User: The target is the large ribosomal subunit protein bL21 from Chloroflexota, possibly just one domain of it. Its sequence is MKKDLYAIIETGGKQYKVSPGDKVEVDFLNVGNGKDVELEKVLFIADSGDQIIGKPVVEKAKVTATCLEESKGEKVIVFKYKNKVRYRRKKGHRQLFSKLEIRDIIKPDGKAMSKPKKAKATAGGNS

The starting design is a 76-residue minibinder with the sequence NNEEEYEEIVIELFEYIMELLTLLEENGASEKLIKEFKEIIKEADEDEAKEIFEILIFIMEVVLEDLLEKKAAANQ

Co-folded model of the target and the binder:
């Protein structure tokens, strides 16, 4: 079901498989809680047997999401940059992330995700 | 040294990519998609090969997993 539509995006040098409705933690985007996000680096789209691979990106494609929350760096450790760089590297190196809720995958033709073609009727007749 | 280590990594990634291509073909990946993967592999510059192959592996693994899940669902 959810396997019928997904995209692979790249952000922060990492790749993520996303589908509408997913919650995904990515490297910090600094966009703010509750804000809409557009992820334009789409590497691959699979839509009900239709597959589009980018060279290197799928042009005119994007994934829309809402940023649900973001981890904030420790201000105390940033203020300690005056003390030692070594301390900051060893102790203040926190993983920063943005938690996104995926909304739509927008294909190059501008349409969002493909809907199931049949709402019923494949019972019995399918082999 | 750096160059030998990089080259060894790229070779390992390439070998894994070839294995993934075989699995994709065996599990019903479209010939068009297989051709596109092969073109990306062929066009990768030596300096960019590691990054390109890592990205390609991620995509190929996702596609393969999808194919395998669909086959499992059809058999149940």
């Amino acid at each position: 079901m959810k396997k019928d539509l997904y995209a692979i995006i790249e952000t922060g040098g990492k790749q993520y498989k996303v589908s509408p409705g997913d919650k995904v933690e990515v490297d910090f985007l600094n966009v703010g809680n509750g804000k809409d996000v557009e992820l334009e680096k789409v590497l691959f789209i699979a839509d009900s047997g239709d597959q589009i691979i980018g060279k290197p990106v799928v042009e005119k494609a994007k994934v829309t999401a809402t940023c649900l929350e973001e981890s904030k760096g420790e201000k105390v450790i940033v203020f300690k940059y005056k003390n030692k760089v070594r301390y900051r590297r060893k102790k203040g190196h926190r993983q920063l992330f943005s938690k996104l809720e995926i909304r739509d995958i927008i294909k190059p033709d501008g349409k969002a995700m493909s809907k199931p073609k049949k709402a019923k009727a494949t019972a019995g007749g399918n082999s | 040294n750096n160059e030998e280590e990089y080259e060894e990594i790229v070779i390992e990634l390439f070998e894994y990519i070839m294995e993934l291509l075989t699995l994709l073909e065996e599990n019903g990946a479209s010939e068009k998609l297989i051709k596109e993967f092969k073109e990306i592999i062929k066009e990768a510059d030596e300096d960019e090969a590691k990054e390109i192959f890592e990205i390609l592996i991620f995509i190929m693994e996702v596609v393969l997993e999808d194919l395998l899940e669909k086959k499992a669902a059809a058999n149940q």

Where does it sit?

Reply: Its second and third helices lie across target strands bearing Y6, I8, Q15, Y16, K17, F44 and I53. Every structure and binding effect described here is computed, not measured.

User: What does F58R do to the binder?

Reply: It brings a large predicted loss. In helix 3, F58 rests against target I8, Q15 and Y16, whereas arginine only grazes I8, Q15 and K17. A flexible, charged side chain probably covers this patch less well than a flat ring. The starting design remains the current lead.

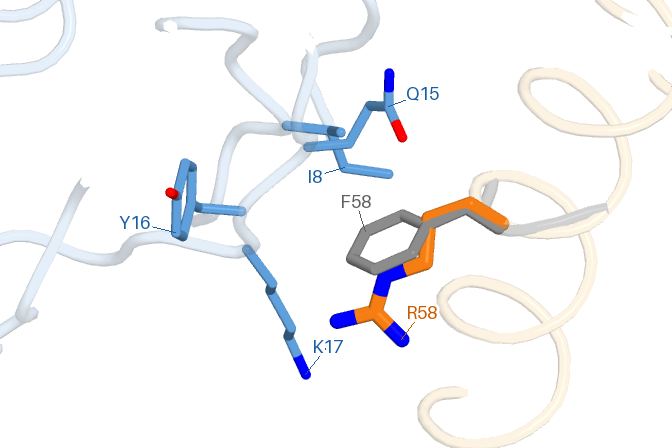
F58R beside target I8, Q15, Y16 and K17, with the old side chain gray, the new one orange and target residues blue. Here and below, any dashes link polar atoms that lie close in one sampled model; a bond that most other predictions lack is treated as absent in the text.

User: And D45P?

Reply: D45P leaves the score about level and is not kept. Neither residue at this loop position has a lasting contact with the target. Binder I55 loses touch with target Q15, apparently at little cost.

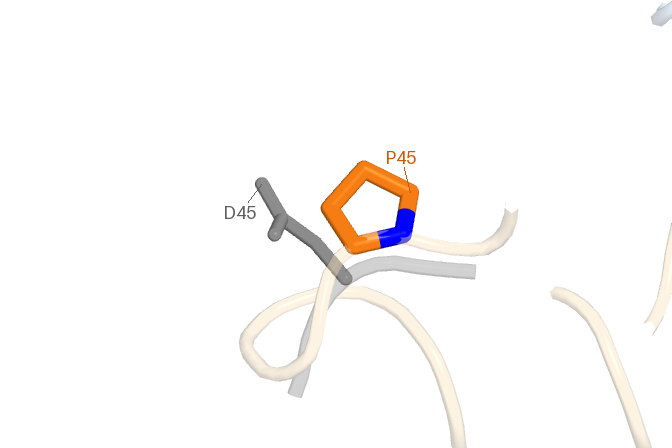
D45P, with no target residue near enough to draw.

User: How does L33Y fare?

Reply: The L33Y design is expected to be a much weaker binder. L33, in helix 2, lies against target I53. With tyrosine, the binder cannot be placed reliably, so there are no new contacts to interpret. The larger ring may simply not fit.

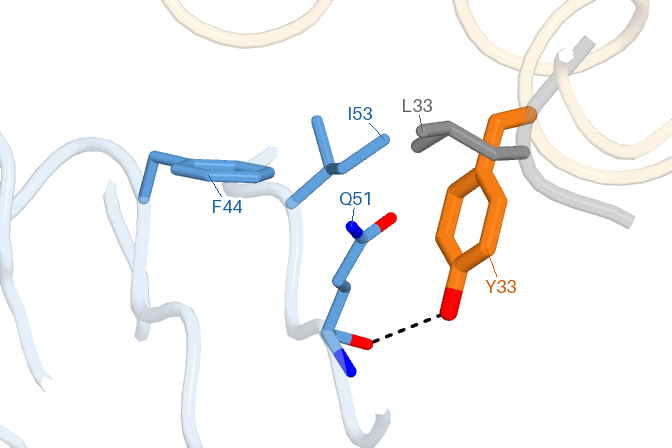
L33Y with target F44, Q51 and I53.

User: What about S30K+K35R+F37I?

Reply: S30K+K35R+F37I is a predicted gain and becomes the current lead. Loop residue S30 only brushes target Q51, while the longer lysine reaches target G49. In helix 2, position 35 stays clear of the target, and I37 touches target I53 more lightly than F37 does. The new loop contact could help, but the three substitutions come together, so none can take the credit.

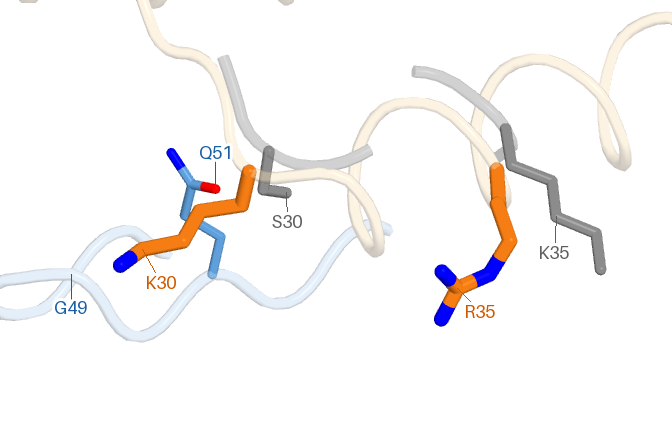
S30K and K35R, with target G49 and Q51.

User: What happens with E51R?

Reply: With E51R, the design is expected to be a stronger binder. Binder E51, in helix 3, puts a negative charge near target E10, and arginine forms a salt bridge there instead. Turning repulsion into attraction likely explains the result. The current lead now carries S30K+K35R+F37I+E51R.

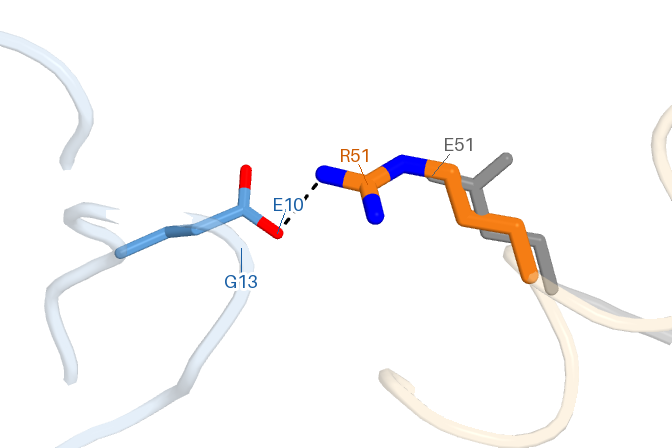
E51R with target E10 and G13.

User: And L13R+K42R+D47G?

Reply: L13R+K42R+D47G makes no real predicted difference, so the current lead stands. These positions, one in each helix, do not engage the target before or after, which may be why the shift in charge matters so little.

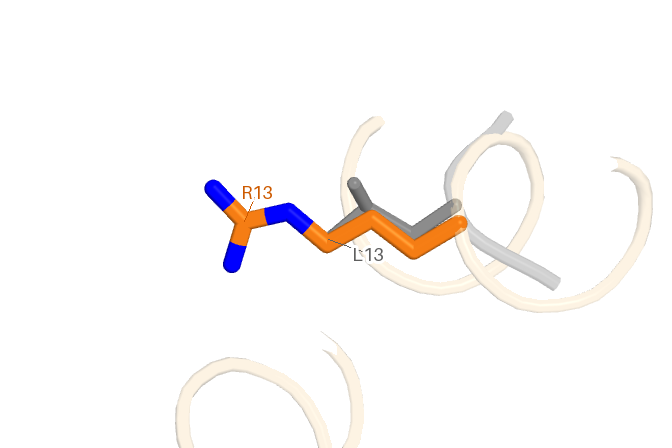
L13R, with no target residue within drawing range.

User: What does I41V do?

Reply: I41V scores much like the current lead and is not adopted. It trims one carbon from a helix 2 side chain, and neither version holds a contact with the target.

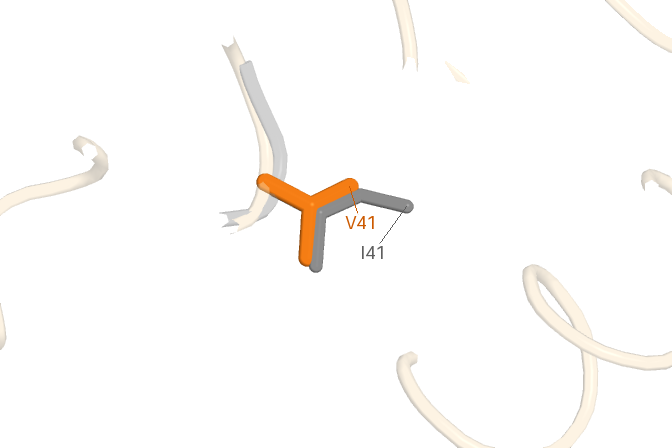
I41V, with no target residue close enough to show.

User: How about F58M+I59L+V63E?

Reply: F58M+I59L+V63E is far inferior by the score, and the binder settles in a shifted position. M58 keeps the partners of F58, but I59's contacts with target I8, L43, F44 and I53 give way to L59's with Y6 and F44. V63 lies against target F44, while E63 pairs with target K3 instead.

Elsewhere, binder L33, E54 and I55 pick up contacts, but binder V62 leaves target I8 and binder E39 loses its salt bridge to target K55. The new contacts seem not to make up for the rearranged hydrophobic center, though no single substitution can be blamed.

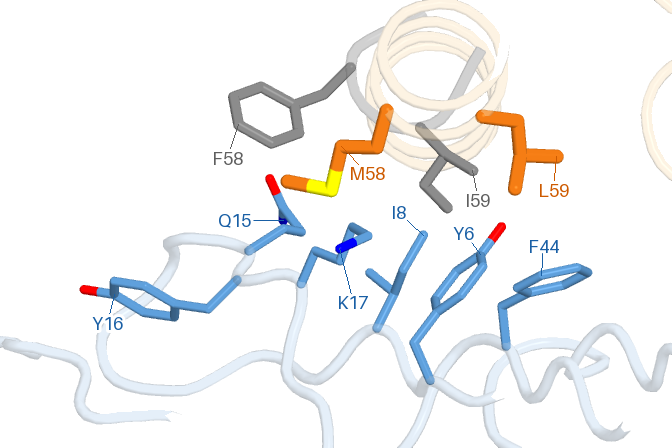
F58M and I59L, with the old binder laid onto the new pose, among target Y6, I8, Q15, Y16, K17 and F44.

User: And E39P?

Reply: A large predicted loss follows from E39P. The salt bridge from this helix 2 position to target K55 disappears, and binder I59 loses target L43. Proline also lacks the backbone NH that a helix uses for hydrogen bonding, so distortion may matter as much as the missing charge.

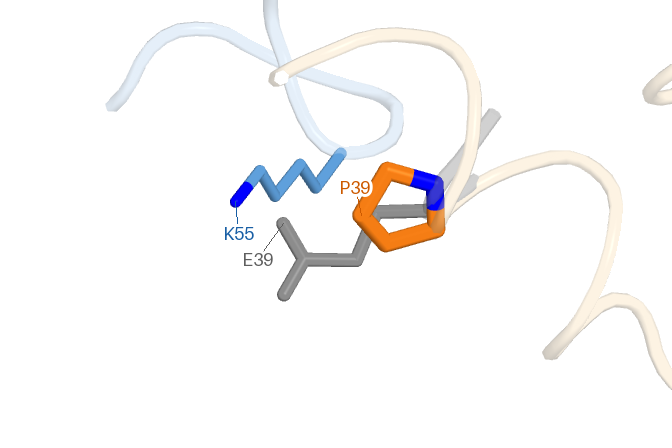
E39P with target K55.

User: What comes of K30S+I55F+K70H?

Reply: K30S+I55F+K70H is expected to give a much weaker binder. Position 30 retreats from target G49 to a faint contact with Q51. In helix 3, F55 keeps I55's contact with target L43 and adds P56, while H70 makes a hydrogen bond to target D4 in place of K70's salt bridge. Binder F58 also loses target Y16, perhaps because the nearby ring disturbs the fit. Any of these changes could contribute.

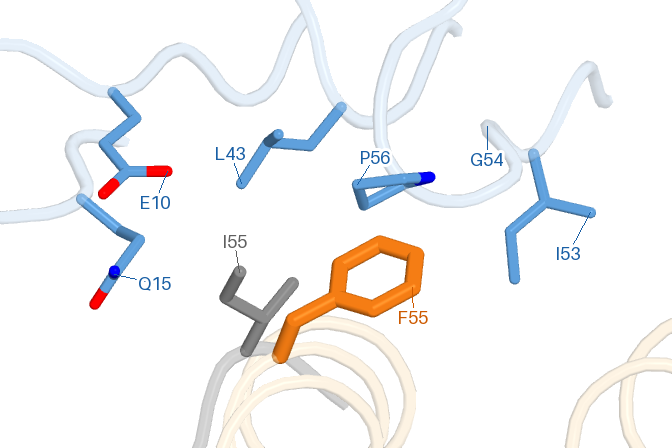
I55F with target E10, Q15, L43, I53, G54 and P56.

User: What about K30Q?

Reply: K30Q is essentially neutral by the score, and the current lead keeps its lysine. Where lysine leans against target G49, glutamine forms a hydrogen bond to that residue's backbone. This suggests that a positive charge is not required here.

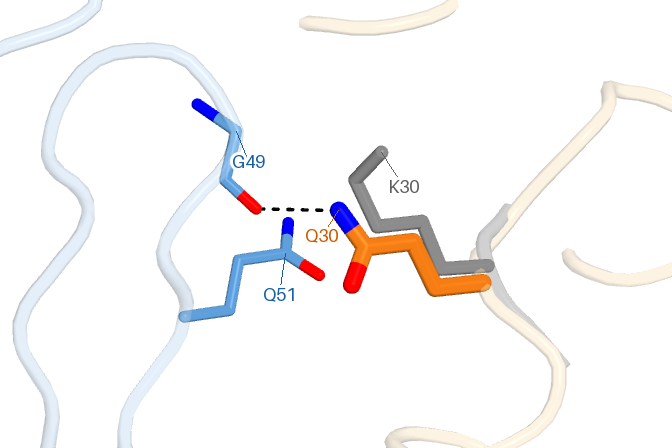
K30Q with target G49 and Q51.

User: How does R51E+I59T+V63I compare?

Reply: R51E+I59T+V63I is inferior by the score. Position 51 gives up its salt bridge and again sets a negative charge beside target E10. The smaller, polar T59 retains target I8 and F44 but not L43 or I53, while I63 still meets F44. Undoing E51R plausibly costs something, and thinner packing at 59 may add to it.

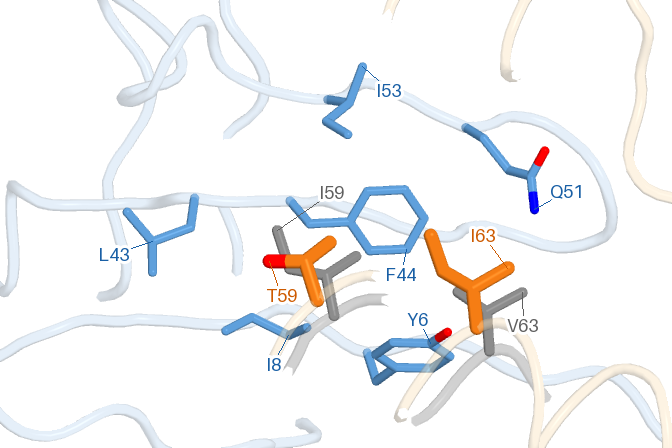
I59T and V63I with target Y6, I8, L43, F44, Q51 and I53.

User: And R51K+V62I+D66F?

Reply: The prediction for R51K+V62I+D66F is a large loss. K51 preserves the salt bridge to target E10, and I62 meets target Y6, I8 and K17 just as V62 does. F66 removes a negative charge near target D4 and lies against target K3, D4 and Y6. These contacts look harmless or even helpful, so they do not explain the result.

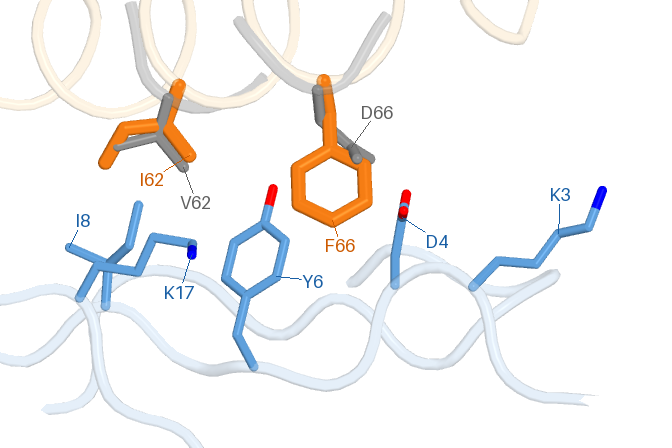
V62I and D66F with target K3, D4, Y6, I8 and K17.

User: What does I40R+R51E+I59V do?

Reply: I40R+R51E+I59V is expected to make a far weaker binder. In helix 2, I40 covers target I53 and K55. Arginine stays against K55 and hydrogen-bonds to the backbone of target G54, but leaves I53. V59 keeps target I8 and F44 while losing L43 and I53. The salt bridges from binder 51 to target E10 and from binder E39 to target K55 both vanish. Uncovering I53 and breaking two charge pairs may each play a part.

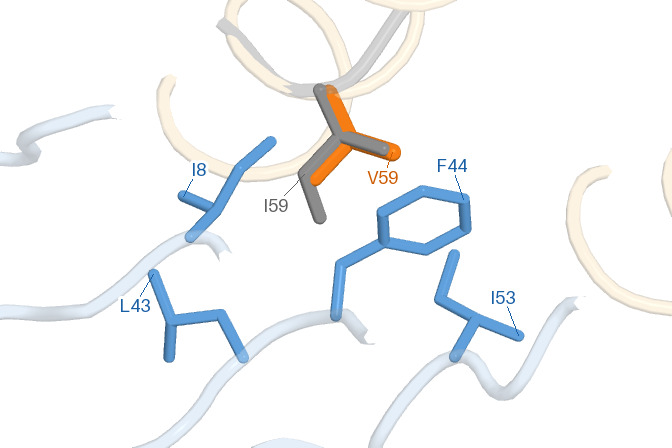
I59V with target I8, L43, F44 and I53.

User: What about L33R?

Reply: L33R leaves the design far inferior by the score. Arginine trades leucine's contact with target I53 for target Q51, lying against it and forming hydrogen bonds that include one to its backbone. Binder K30 also gains a hydrogen bond to the backbone of target G49. Since tyrosine fares poorly here too, the position seems to suit a compact, nonpolar side chain, and extra hydrogen bonds do not compensate.

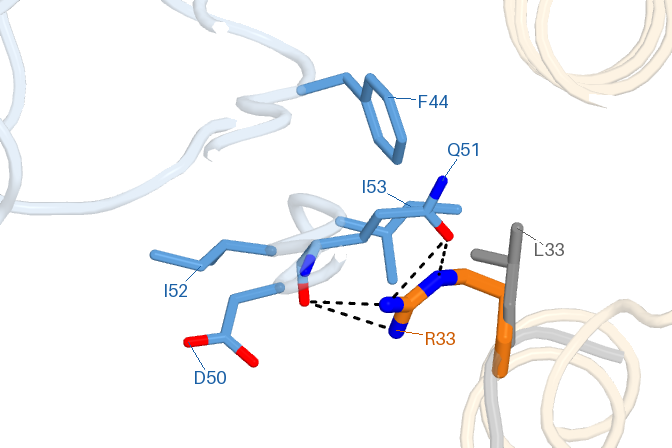
L33R with target F44, D50, Q51, I52 and I53.

User: And I40W+L56E+V63L?

Reply: I40W+L56E+V63L comes out as a large predicted loss. W40 extends I40's contacts with target I53 and K55 to G54 and P56. In helix 3, E56 loses L56's light touch on target I53, and L63 only skims target Y6, F44 and Q51, where V63 sits against F44.

Binder I55 loses target L43, binder L33 and I37 gain contacts, and binder K30 switches to a backbone hydrogen bond with target G49. Added bulk or the new charge may loosen the central packing, but their effects cannot be separated.

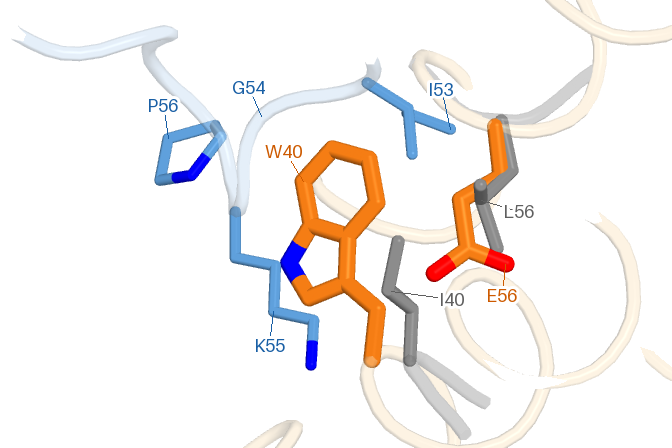
I40W and L56E with target I53, G54, K55 and P56.

User: How does T22E fare?

Reply: T22E yields no appreciable predicted change and is not kept. This helix 1 position stays out of the interface with either side chain.

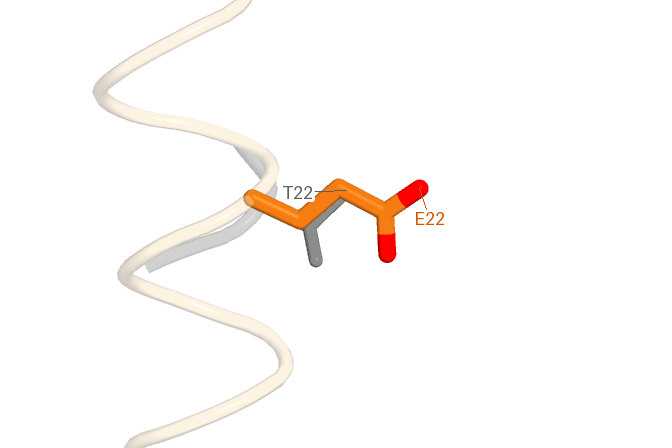
T22E, with no target residue near enough to appear.

User: Which design is best overall?

Reply: The one carrying S30K+K35R+F37I+E51R. It is expected to be a much stronger binder than the start, and its interface is predicted with confidence. Its sequence is NNEEEYEEIVIELFEYIMELLTLLEENGAKEKLIREIKEIIKEADEDEAKRIFEILIFIMEVVLEDLLEKKAAANQ

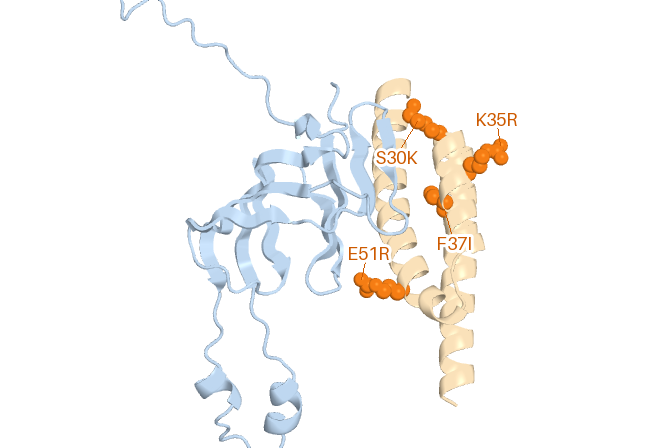
The final complex, with the target pale blue, the binder pale orange and side chains that differ from the start as orange spheres.

User: So what does this target want from a binder?

Reply: The predictions favor a close-fitting hydrophobic center. Binder F58 lays a ring over target I8, Q15 and Y16, while I59, V62 and V63 together cover target Y6, I8, L43, F44 and I53. Binder L33 and I40 supply aliphatic side chains against target I53, and I55 against L43. Single substitutions support the choices at 33 and 58, while the evidence for the others comes from combinations.

Around that center, the predictions favor complementary charges, most clearly binder R51 opposite target E10. Binder E39 also pairs with target K55, and binder K70 with target D4. At binder position 30, lysine or glutamine can reach target G49.

They disfavor arginine at binder 33 or 58, tyrosine at 33, glutamate at 51 and proline at 39. Designs that shrink I59 also fare worse, though always alongside other substitutions. Changes away from the interface mostly make little predicted difference, and new contacts tend not to pay when the central packing is lost.